# Designing an antibody against an anti-sigma B factor antagonist

The target is an anti-sigma B factor antagonist from the Bacillaceae. Its binding site is a mostly helical surface that mixes hydrophobic and charged side chains.

Target sequence: MLEINSTSVADKSMTVFLSGYIDITTASILTTYVEQLDELHHKTLSLNFKDVSFIDSTGIGAILKIIFSSQDQDFEVKLEEMSTELKDILEMVGVFRILEAVQRD

Starting antibody Fv: VH: QVQLVQSGAEVKKPGSSVKVSCKASGYGVTSNEINWVRQAPGQGLEWMGEIDLESGDTYYNEKFKAKATITADKSTSTAYMELSSLRSEDTAVYYCARPKYKGLYFFPYWGQGTTVTVSS VL: DIQMTQSPSSLSASVGDRVTITCRASQDILIYLNWYQQKPGKAPKLLIYYVTILQSGVPSRFSGSGSGTDFTFTISSLQPEDIATYFCQQSYELPLTFGGGTKVEIK

Here is the predicted structure of the unmutated complex.
Amino acid sequence: MLEINSTSVADKSMTVFLSGYIDITTASILTTYVEQLDELHHKTLSLNFKDVSFIDSTGIGAILKIIFSSQDQDFEVKLEEMSTELKDILEMVGVFRILEAVQRD
Amino acid sequence: QVQLVQSGAEVKKPGSSVKVSCKASGYGVTSNEINWVRQAPGQGLEWMGEIDLESGDTYYNEKFKAKATITADKSTSTAYMELSSLRSEDTAVYYCARPKYKGLYFFPYWGQGTTVTVSS
Amino acid sequence: DIQMTQSPSSLSASVGDRVTITCRASQDILIYLNWYQQKPGKAPKLLIYYVTILQSGVPSRFSGSGSGTDFTFTISSLQPEDIATYFCQQSYELPLTFGGGTKVEIK
Repeated sequence: MLEINSTSVADKSMTVFLSGYIDITTASILTTYVEQLDELHHKTLSLNFKDVSFIDSTGIGAILKIIFSSQDQDFEVKLEEMSTELKDILEMVGVFRILEAVQRD
Repeated sequence: QVQLVQSGAEVKKPGSSVKVSCKASGYGVTSNEINWVRQAPGQGLEWMGEIDLESGDTYYNEKFKAKATITADKSTSTAYMELSSLRSEDTAVYYCARPKYKGLYFFPYWGQGTTVTVSS
Repeated sequence: DIQMTQSPSSLSASVGDRVTITCRASQDILIYLNWYQQKPGKAPKLLIYYVTILQSGVPSRFSGSGSGTDFTFTISSLQPEDIATYFCQQSYELPLTFGGGTKVEIK
């Protein structure tokens, strides 16, 4: 189960709060939610993982899809408040290296 | 749009050399890397190596290190690959390919291919 | 070097059929797997990168799954224009390596 809430923080950013599991059963919920957000152009989208308890390879694919779409749709992505365990998983897979490569110029 | 244009087909004798070019143009990519991939007739794809057009840094597949020399001209955004001591088994289509992002090795951009035929 | 083994080497299916191609890596490559389509006389065309992400302009009938060493490419409903050879490619480490290809035909 994945619950998603968002809030706009000033005109230049939006935070999407994720709670629960990001896996094969929920990954499309996350990507669809982000695809339906208006007004990301020239803004920062922050994905907040404070309440995320589980992620699998399909869930990582959803995060990567959002990262790659950010270049096409001209917004920035930040990944925030990851647990130590989640951060280690994303580091092992190379998500932070990929994010840096996409957002470098 | 992003475009990779390669030099034309070549017919060469065994023992000679050939230099294939790949000119990059367009915008919308953050990568300066050009990769070379070969495909022998009826065969699969083999990665040969890469060059960063900005730094000139190269990385070779060890299988092709003695056969291929990859260079670049930054001022014309052109990569070159020279194949030496040509043999009949070097007959292949040679492609250049370019990633969208530096260091991410998936290739949305390909040249049209350059056919090199080595025959006596 | 990482060996990429595709199966089958060729297949025939009817228009509308579900087509499945597998790719196996000789070692764990995590999610670093891409899929290409190649038609005769043409350069390869990127379809899918990082296992599951569709390249812009690629129809949704194409999909990918897997992680680690075992990967699957699926065409949910085969169309006449899908006649081609399909290749997997690992991007986990250099040298980059490709699978041997799967030739897909309409019967």

Numbering runs sequentially along each chain and follows no antibody scheme. All structures and binding effects here are inferred by computation, and none has been observed.

At the start, the heavy-chain loop CDR-H3 lies against target Phe68 and reaches Asp72 and Arg97, while the light chain covers Leu64, Phe68 and Val93. Each mutant is built on the baseline, the best design so far, and compared with it. Mutations come in pairs, so neither partner's effect is seen alone.

## CDR-H3 and the Val93 patch

Q: Would you expect heavy-chain Lys100Arg + light-chain Leu30Ile to help the antibody engage the target?

A: Yes, the pair is predicted to help. In CDR-H3, arginine keeps the lysine's salt bridge to target Asp72. In CDR-L1, the leucine only grazes target Met92 and Val93, whereas the branched isoleucine settles against Val93. Each keeps its chemical character in a new shape, which may fit better. Both carry forward into the baseline.

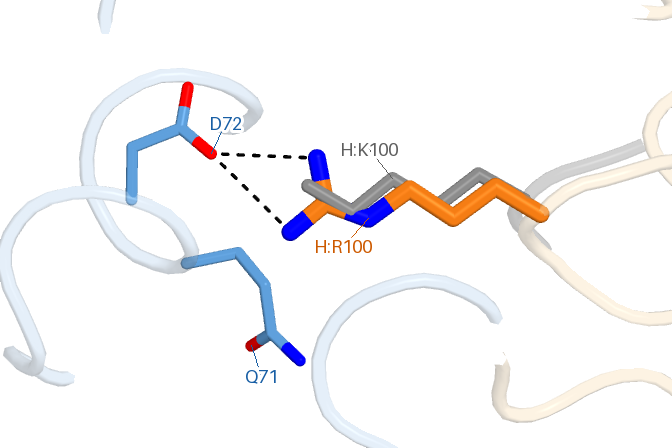
Heavy-chain Lys100Arg beside target Gln71 and Asp72, with the old side chain gray, the new one orange and target residues blue. Each close-up shows one of several predicted models, with close polar atoms joined by dashes; the text follows the consensus of the predictions, so the two can differ.

Q: Is there any binding benefit from heavy-chain Gly103Pro + light-chain Ile30Trp?

A: None; the pair is a large predicted liability. The glycine's backbone hydrogen-bonds to target Arg97, and the isoleucine rests on Val93. The mutant cannot be placed reliably, so its contacts are unknown. Proline restricts the backbone and tryptophan needs much more room, so either could disturb the fit.

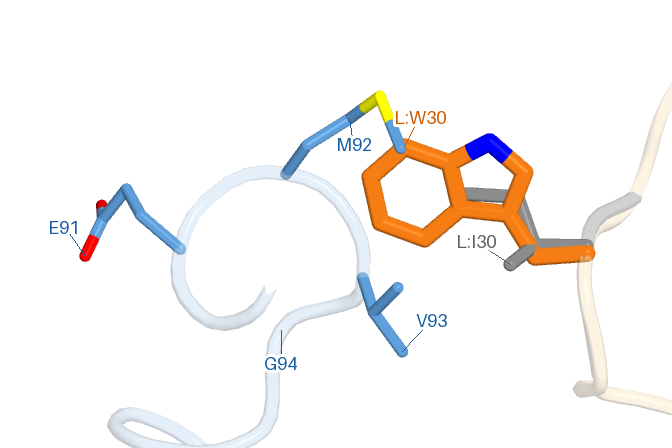
Light-chain Ile30Trp, laid onto the earlier design's pose, near target Met92, Val93 and Gly94.

Q: Should light-chain Tyr32His + Tyr50Asn raise or lower binding relative to the baseline?

A: Lower it sharply, by prediction. Histidine keeps Tyr32's hydrogen bond to the target's Val93 backbone but loses both the packing against Val93 and a hydrogen bond to Arg97. In CDR-L2, Tyr50 covers target Leu64, Phe68 and Ile98, which the small, polar asparagine scarcely reaches. Light-chain Ile31 gains contact with Leu64, apparently too little to compensate.

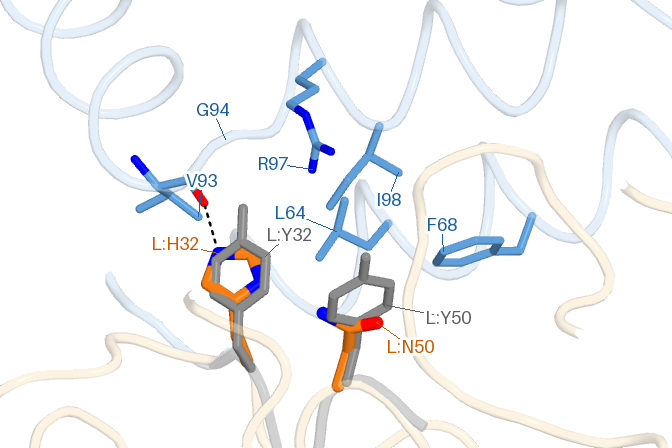
Light-chain Tyr32His + Tyr50Asn among target Leu64, Phe68, Val93, Arg97 and Ile98.

Q: Is heavy-chain Leu104Ala + light-chain Ile31Phe predicted to improve on the baseline?

A: No, it is a long step backward, with no dependable pose. The leucine fills a hydrophobic patch formed by target Phe68, Ile98 and Ala101, and the isoleucine touches Val93. Alanine probably leaves that patch underfilled, while phenylalanine may crowd its surroundings.

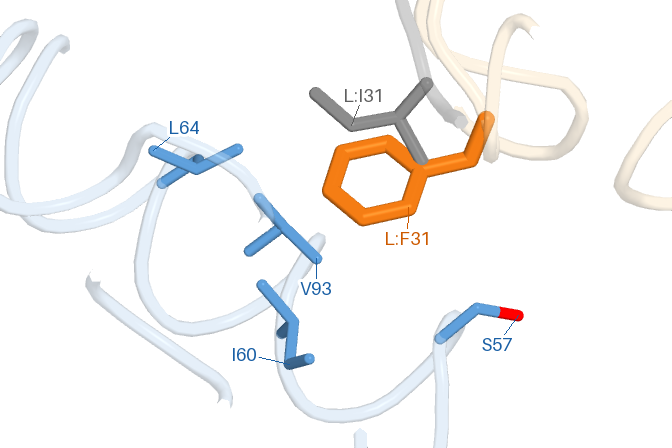
Light-chain Ile31Phe near target Ile60, Leu64 and Val93.

Q: Does heavy-chain Gly103Glu + light-chain Tyr32Phe make a better binder?

A: No, a much poorer one in the model. Glutamate might seem a natural partner for target Arg97, yet it only brushes it, and the glycine's backbone bond is gone. Phenylalanine still lies against Val93 but, lacking a hydroxyl, bonds to neither the Val93 backbone nor Arg97. Heavy-chain Lys102 also ends up near target Arg104, a like charge.

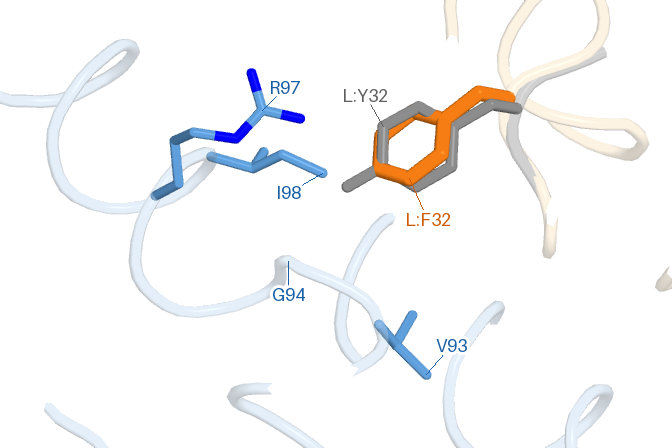
Light-chain Tyr32Phe beside target Val93, Gly94, Arg97 and Ile98.

## Around Phe68

Q: Would you expect heavy-chain Lys102Arg + light-chain Tyr49Phe to help?

A: No, it should greatly hinder engagement. The lysine hardly meets target Ala101 and Arg104, but arginine presses against Arg104, bringing positive charges together. At light-chain framework position 49, phenylalanine keeps the tyrosine's contact with Phe68, and heavy-chain Thr30 newly touches target Asp105. Repulsion is a plausible cause, though the lost hydroxyl may matter too.

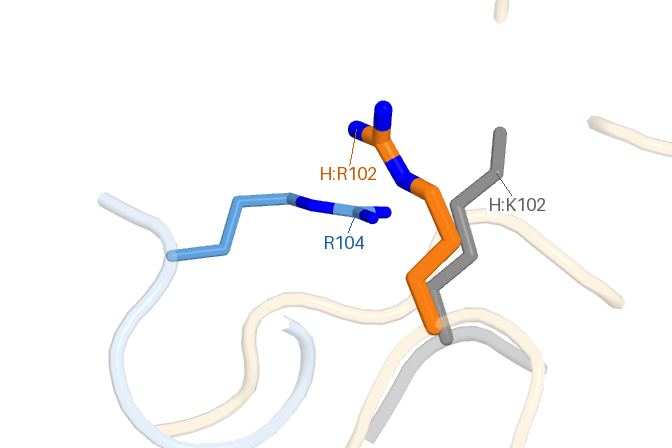
Heavy-chain Lys102Arg beside target Arg104.

Q: Does heavy-chain Leu104Pro + light-chain Tyr49Arg offer any benefit?

A: None; it is a serious predicted liability, and the model finds no settled pose. Both original residues lie against target Phe68, the leucine also reaching Ile98 and Ala101. Proline may distort CDR-H3, and arginine brings charge to a largely hydrophobic spot.

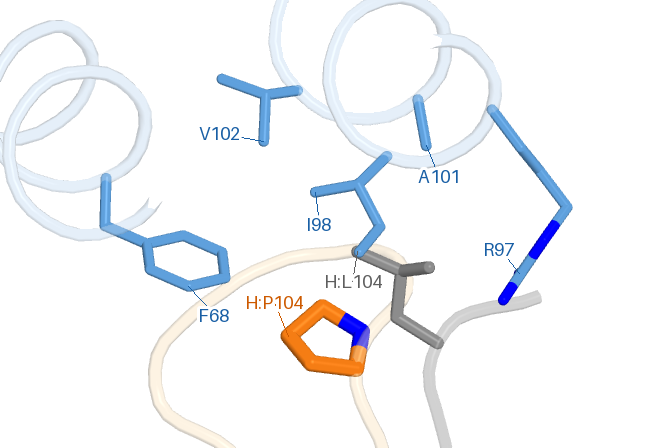
Heavy-chain Leu104Pro near target Phe68, Ile98 and Ala101.

Q: Which way should heavy-chain Tyr101Thr + light-chain Tyr49Leu move binding?

A: Far down, most likely. Tyr101 spans target Phe68, Gln71 and Val102. Threonine hydrogen-bonds to Gln71 and touches Ala101 and Val102 but gives up Phe68, which the new leucine still contacts. Elsewhere, heavy-chain Val29 and Arg100 reach target Gln71, and light-chain Ile53 reaches Gly61. These additions apparently cannot replace the aromatic rings beside Phe68.

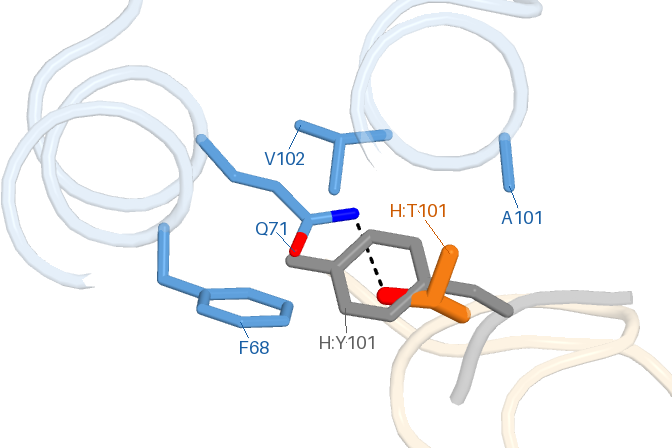
Heavy-chain Tyr101Thr among target Phe68, Gln71, Ala101 and Val102.

Q: Is heavy-chain Tyr101Met + light-chain Tyr32His an improvement?

A: No, a major predicted setback, with no trustworthy placement. Methionine is hydrophobic but lacks the flat ring that Tyr101 sets against target Phe68. Histidine is shorter than Tyr32 and may again fail to bridge target Val93 and Arg97.

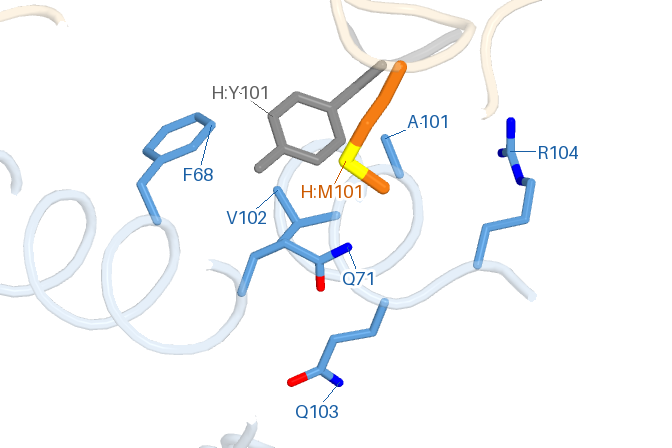
Heavy-chain Tyr101Met, laid onto the earlier design's pose, near target Phe68, Gln71 and Val102.

Q: Is the antibody a better binder with heavy-chain Phe106Trp + light-chain Ile53Phe?

A: No, it is expected to be far poorer, and its pose is uncertain. Phe106 touches target Phe68, while Ile53 in CDR-L2 sits against Leu64, Lys65 and Phe68. Both replacements are bulkier, and there may be no room for them around the same target ring.

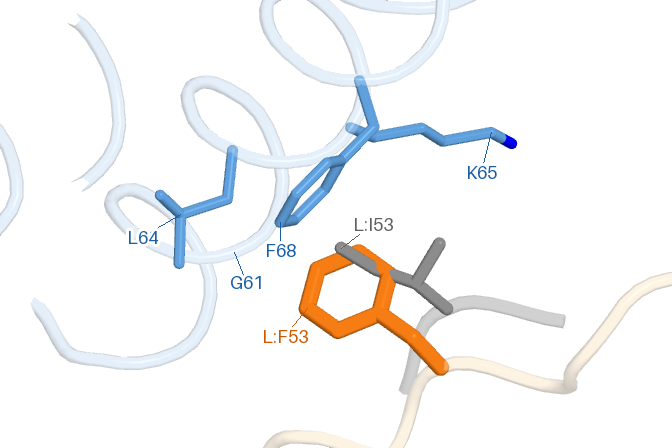
Light-chain Ile53Phe near target Leu64, Lys65 and Phe68.

## Arg97 and the light-chain loops

Q: Would light-chain Tyr32Gln + Thr52Glu help engagement?

A: No, it should hinder it badly. Glutamine can form hydrogen bonds, yet it only skims target Val93 and Arg97, where tyrosine bonds to both. The threonine in CDR-L2 is marginally in contact with target Gly61 and Lys65. Glutamate stays just as peripheral, also grazing Ser57 and Thr58, and forms no salt bridge with Lys65.

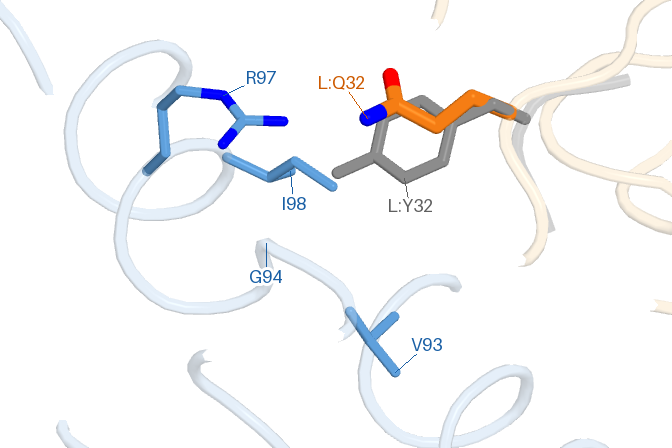
Light-chain Tyr32Gln beside target Val93 and Arg97.

Q: Is anything gained from heavy-chain Tyr101Asp + light-chain Tyr32Ser?

A: No, the predicted loss is large, and no clear pose emerges. Aspartate puts a charge where a ring meets target Phe68 and Val102. Serine keeps a hydroxyl, but probably on too short a side chain to reach both Val93 and Arg97.

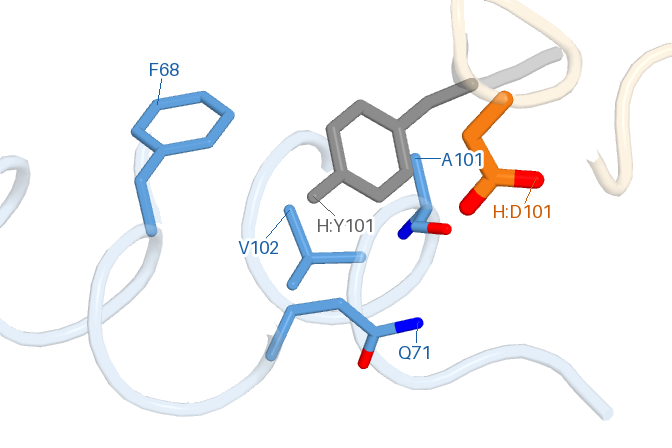
Heavy-chain Tyr101Asp, laid onto the earlier design's pose, near target Phe68, Gln71 and Val102.

Q: Should heavy-chain Gly103Asn + light-chain Tyr49Leu raise or lower binding?

A: Lower it considerably, the model suggests. Asparagine loses the glycine's backbone bond to target Arg97 and makes no lasting contact of its own. Leucine preserves the tyrosine's contact with Phe68, so the clearest loss is in CDR-H3, although leucine may contribute.

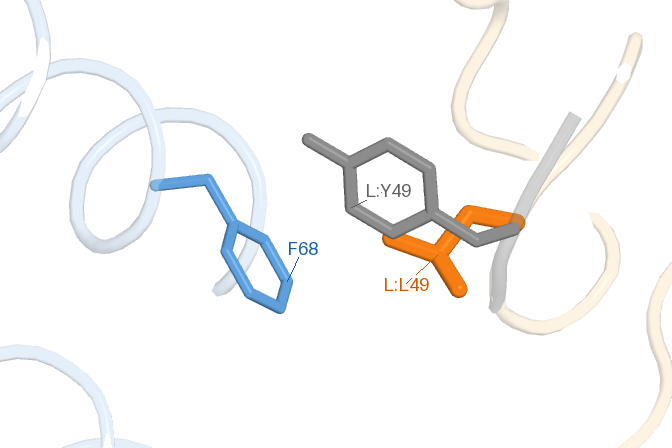
Light-chain Tyr49Leu beside target Phe68.

Q: Does heavy-chain Gly103Ala + light-chain Tyr50Asn improve on the baseline?

A: No, it is predicted to fall far behind. Even with alanine, the backbone bond to target Arg97 gives way to a faint contact, suggesting that the loop needs glycine's flexibility or small size. Asparagine again leaves target Leu64, Phe68 and Ile98 largely without the cover tyrosine provides.

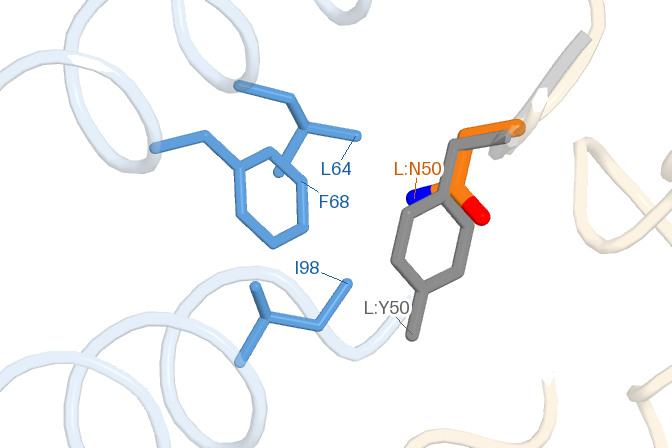
Light-chain Tyr50Asn near target Leu64, Phe68 and Ile98.

## CDR-H1 and the hydrophobic face

Q: Does heavy-chain Glu33Asn + light-chain Ile31Leu give a better binder?

A: Yes, it is the better binder by prediction. Neither glutamate nor asparagine at this CDR-H1 position makes steady contact with the target, so any effect of removing the charge would be indirect. Leucine trades the isoleucine's contact with target Val93 for one with Ile60, perhaps a better fit for a side chain of this size. Both mutations join the baseline.

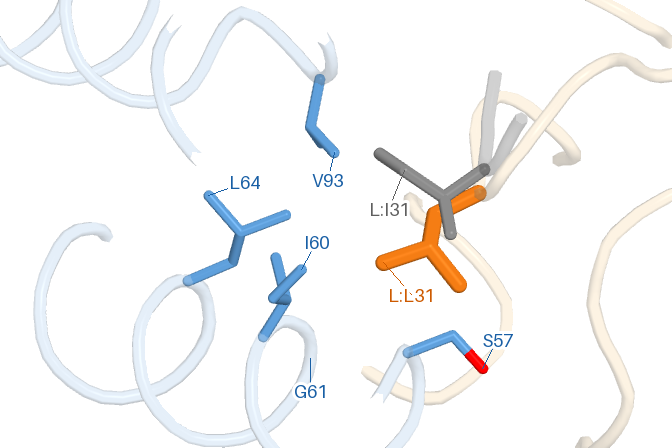
Light-chain Ile31Leu among target Ile60, Leu64 and Val93.

Q: Would you expect heavy-chain Thr30Ser + Leu104Phe to help?

A: No, it should hinder engagement severely, and the mutant has no reliable pose. The threonine only brushes target Ala101, so suspicion falls more on replacing the leucine that nestles against Phe68, Ile98 and Ala101. With alanine and proline also appearing in poorer mutants, this patch seems to want leucine's particular shape.

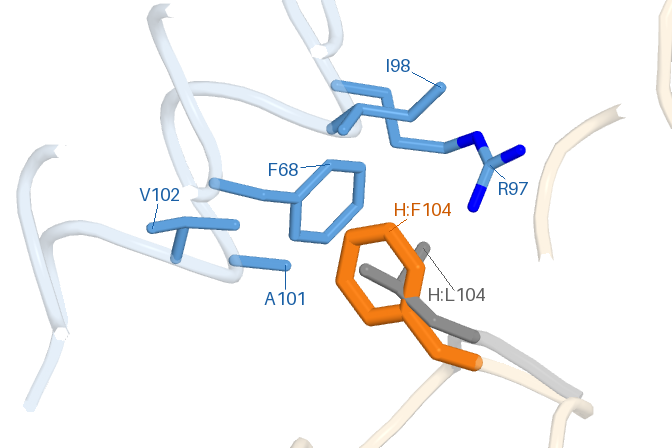
Heavy-chain Leu104Phe, laid onto the earlier design's pose, near target Phe68, Ile98 and Ala101.

Q: Is there a benefit in light-chain Tyr32Ala + Ile53Phe?

A: None; the predicted cost is heavy, and the placement is unresolved. Alanine cannot make the tyrosine's side-chain hydrogen bonds to target Val93 and Arg97. Phenylalanine may again be too bulky where isoleucine meets Leu64, Lys65 and Phe68.

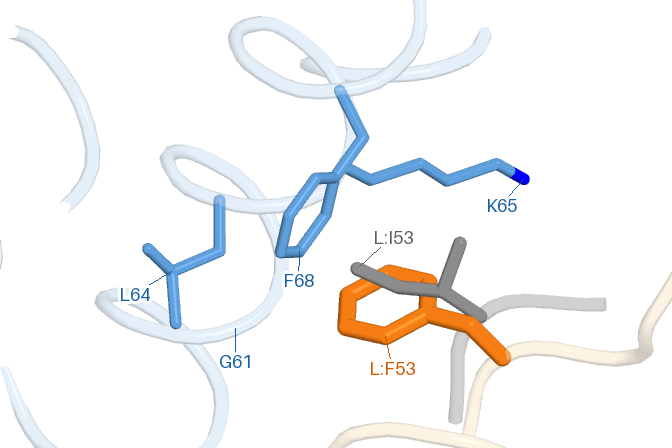
Light-chain Ile53Phe beside target Gly61, Leu64, Lys65 and Phe68.

Q: Should heavy-chain Asn32Arg + light-chain Tyr50Phe raise or lower binding?

A: Raise it, most likely. The CDR-H1 residue has no steady target contact before or after. Phenylalanine keeps the tyrosine's contacts with target Leu64, Phe68 and Ile98. Given the asparagine mutants, the ring seems to matter here and the hydroxyl seems dispensable, though the contacts do not explain the gain. Both mutations are kept.

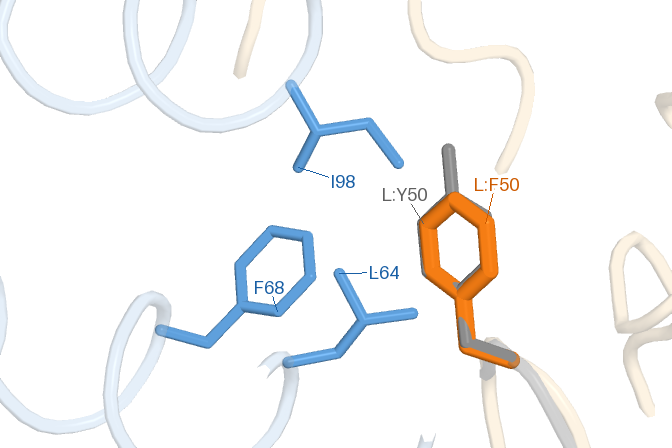
Light-chain Tyr50Phe against target Leu64, Phe68 and Ile98.

## The whole interface

The best design carries heavy-chain Asn32Arg + Glu33Asn + Lys100Arg and light-chain Leu30Ile + Ile31Leu + Tyr50Phe. It is predicted to bind far better than the starting antibody. Its confidently modelled interface also includes a hydrogen bond from light-chain Ser67 to target Ser57.

Final sequence: VH: QVQLVQSGAEVKKPGSSVKVSCKASGYGVTSRNINWVRQAPGQGLEWMGEIDLESGDTYYNEKFKAKATITADKSTSTAYMELSSLRSEDTAVYYCARPRYKGLYFFPYWGQGTTVTVSS VL: DIQMTQSPSSLSASVGDRVTITCRASQDIILYLNWYQQKPGKAPKLLIYFVTILQSGVPSRFSGSGSGTDFTFTISSLQPEDIATYFCQQSYELPLTFGGGTKVEIK

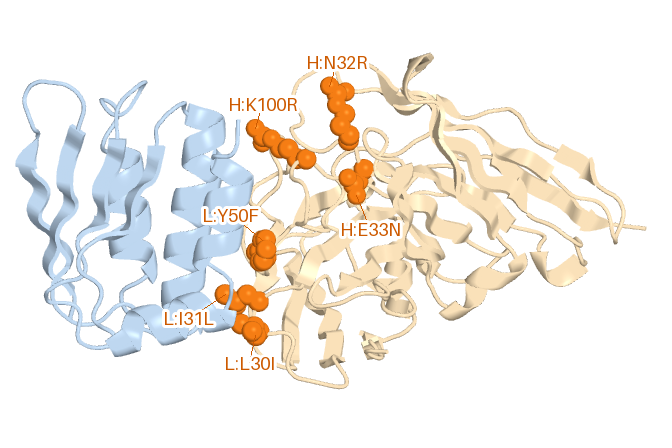
The final complex, with the target pale blue, the antibody pale orange and side chains that differ from the start as orange spheres.

The predictions favor a close-fitting hydrophobic cover over target Phe68 and its neighbors. Rings suit heavy-chain 101 and 106 and light-chain 49 and 50, while medium aliphatic side chains suit heavy-chain 104 and light-chain 53. Similar aliphatics at light-chain 30 and 31 serve target Val93 and Ile60.

Around that core, they favor a positive charge at heavy-chain 100 for target Asp72, glycine at heavy-chain 103 for Arg97, and tyrosine at light-chain 32 to link Arg97 with the Val93 backbone. Within the limits of paired mutations, they argue against shrinking the contact rings, enlarging snug hydrophobic residues, putting proline at heavy-chain 103 or 104, and pushing positive charge toward target Arg104.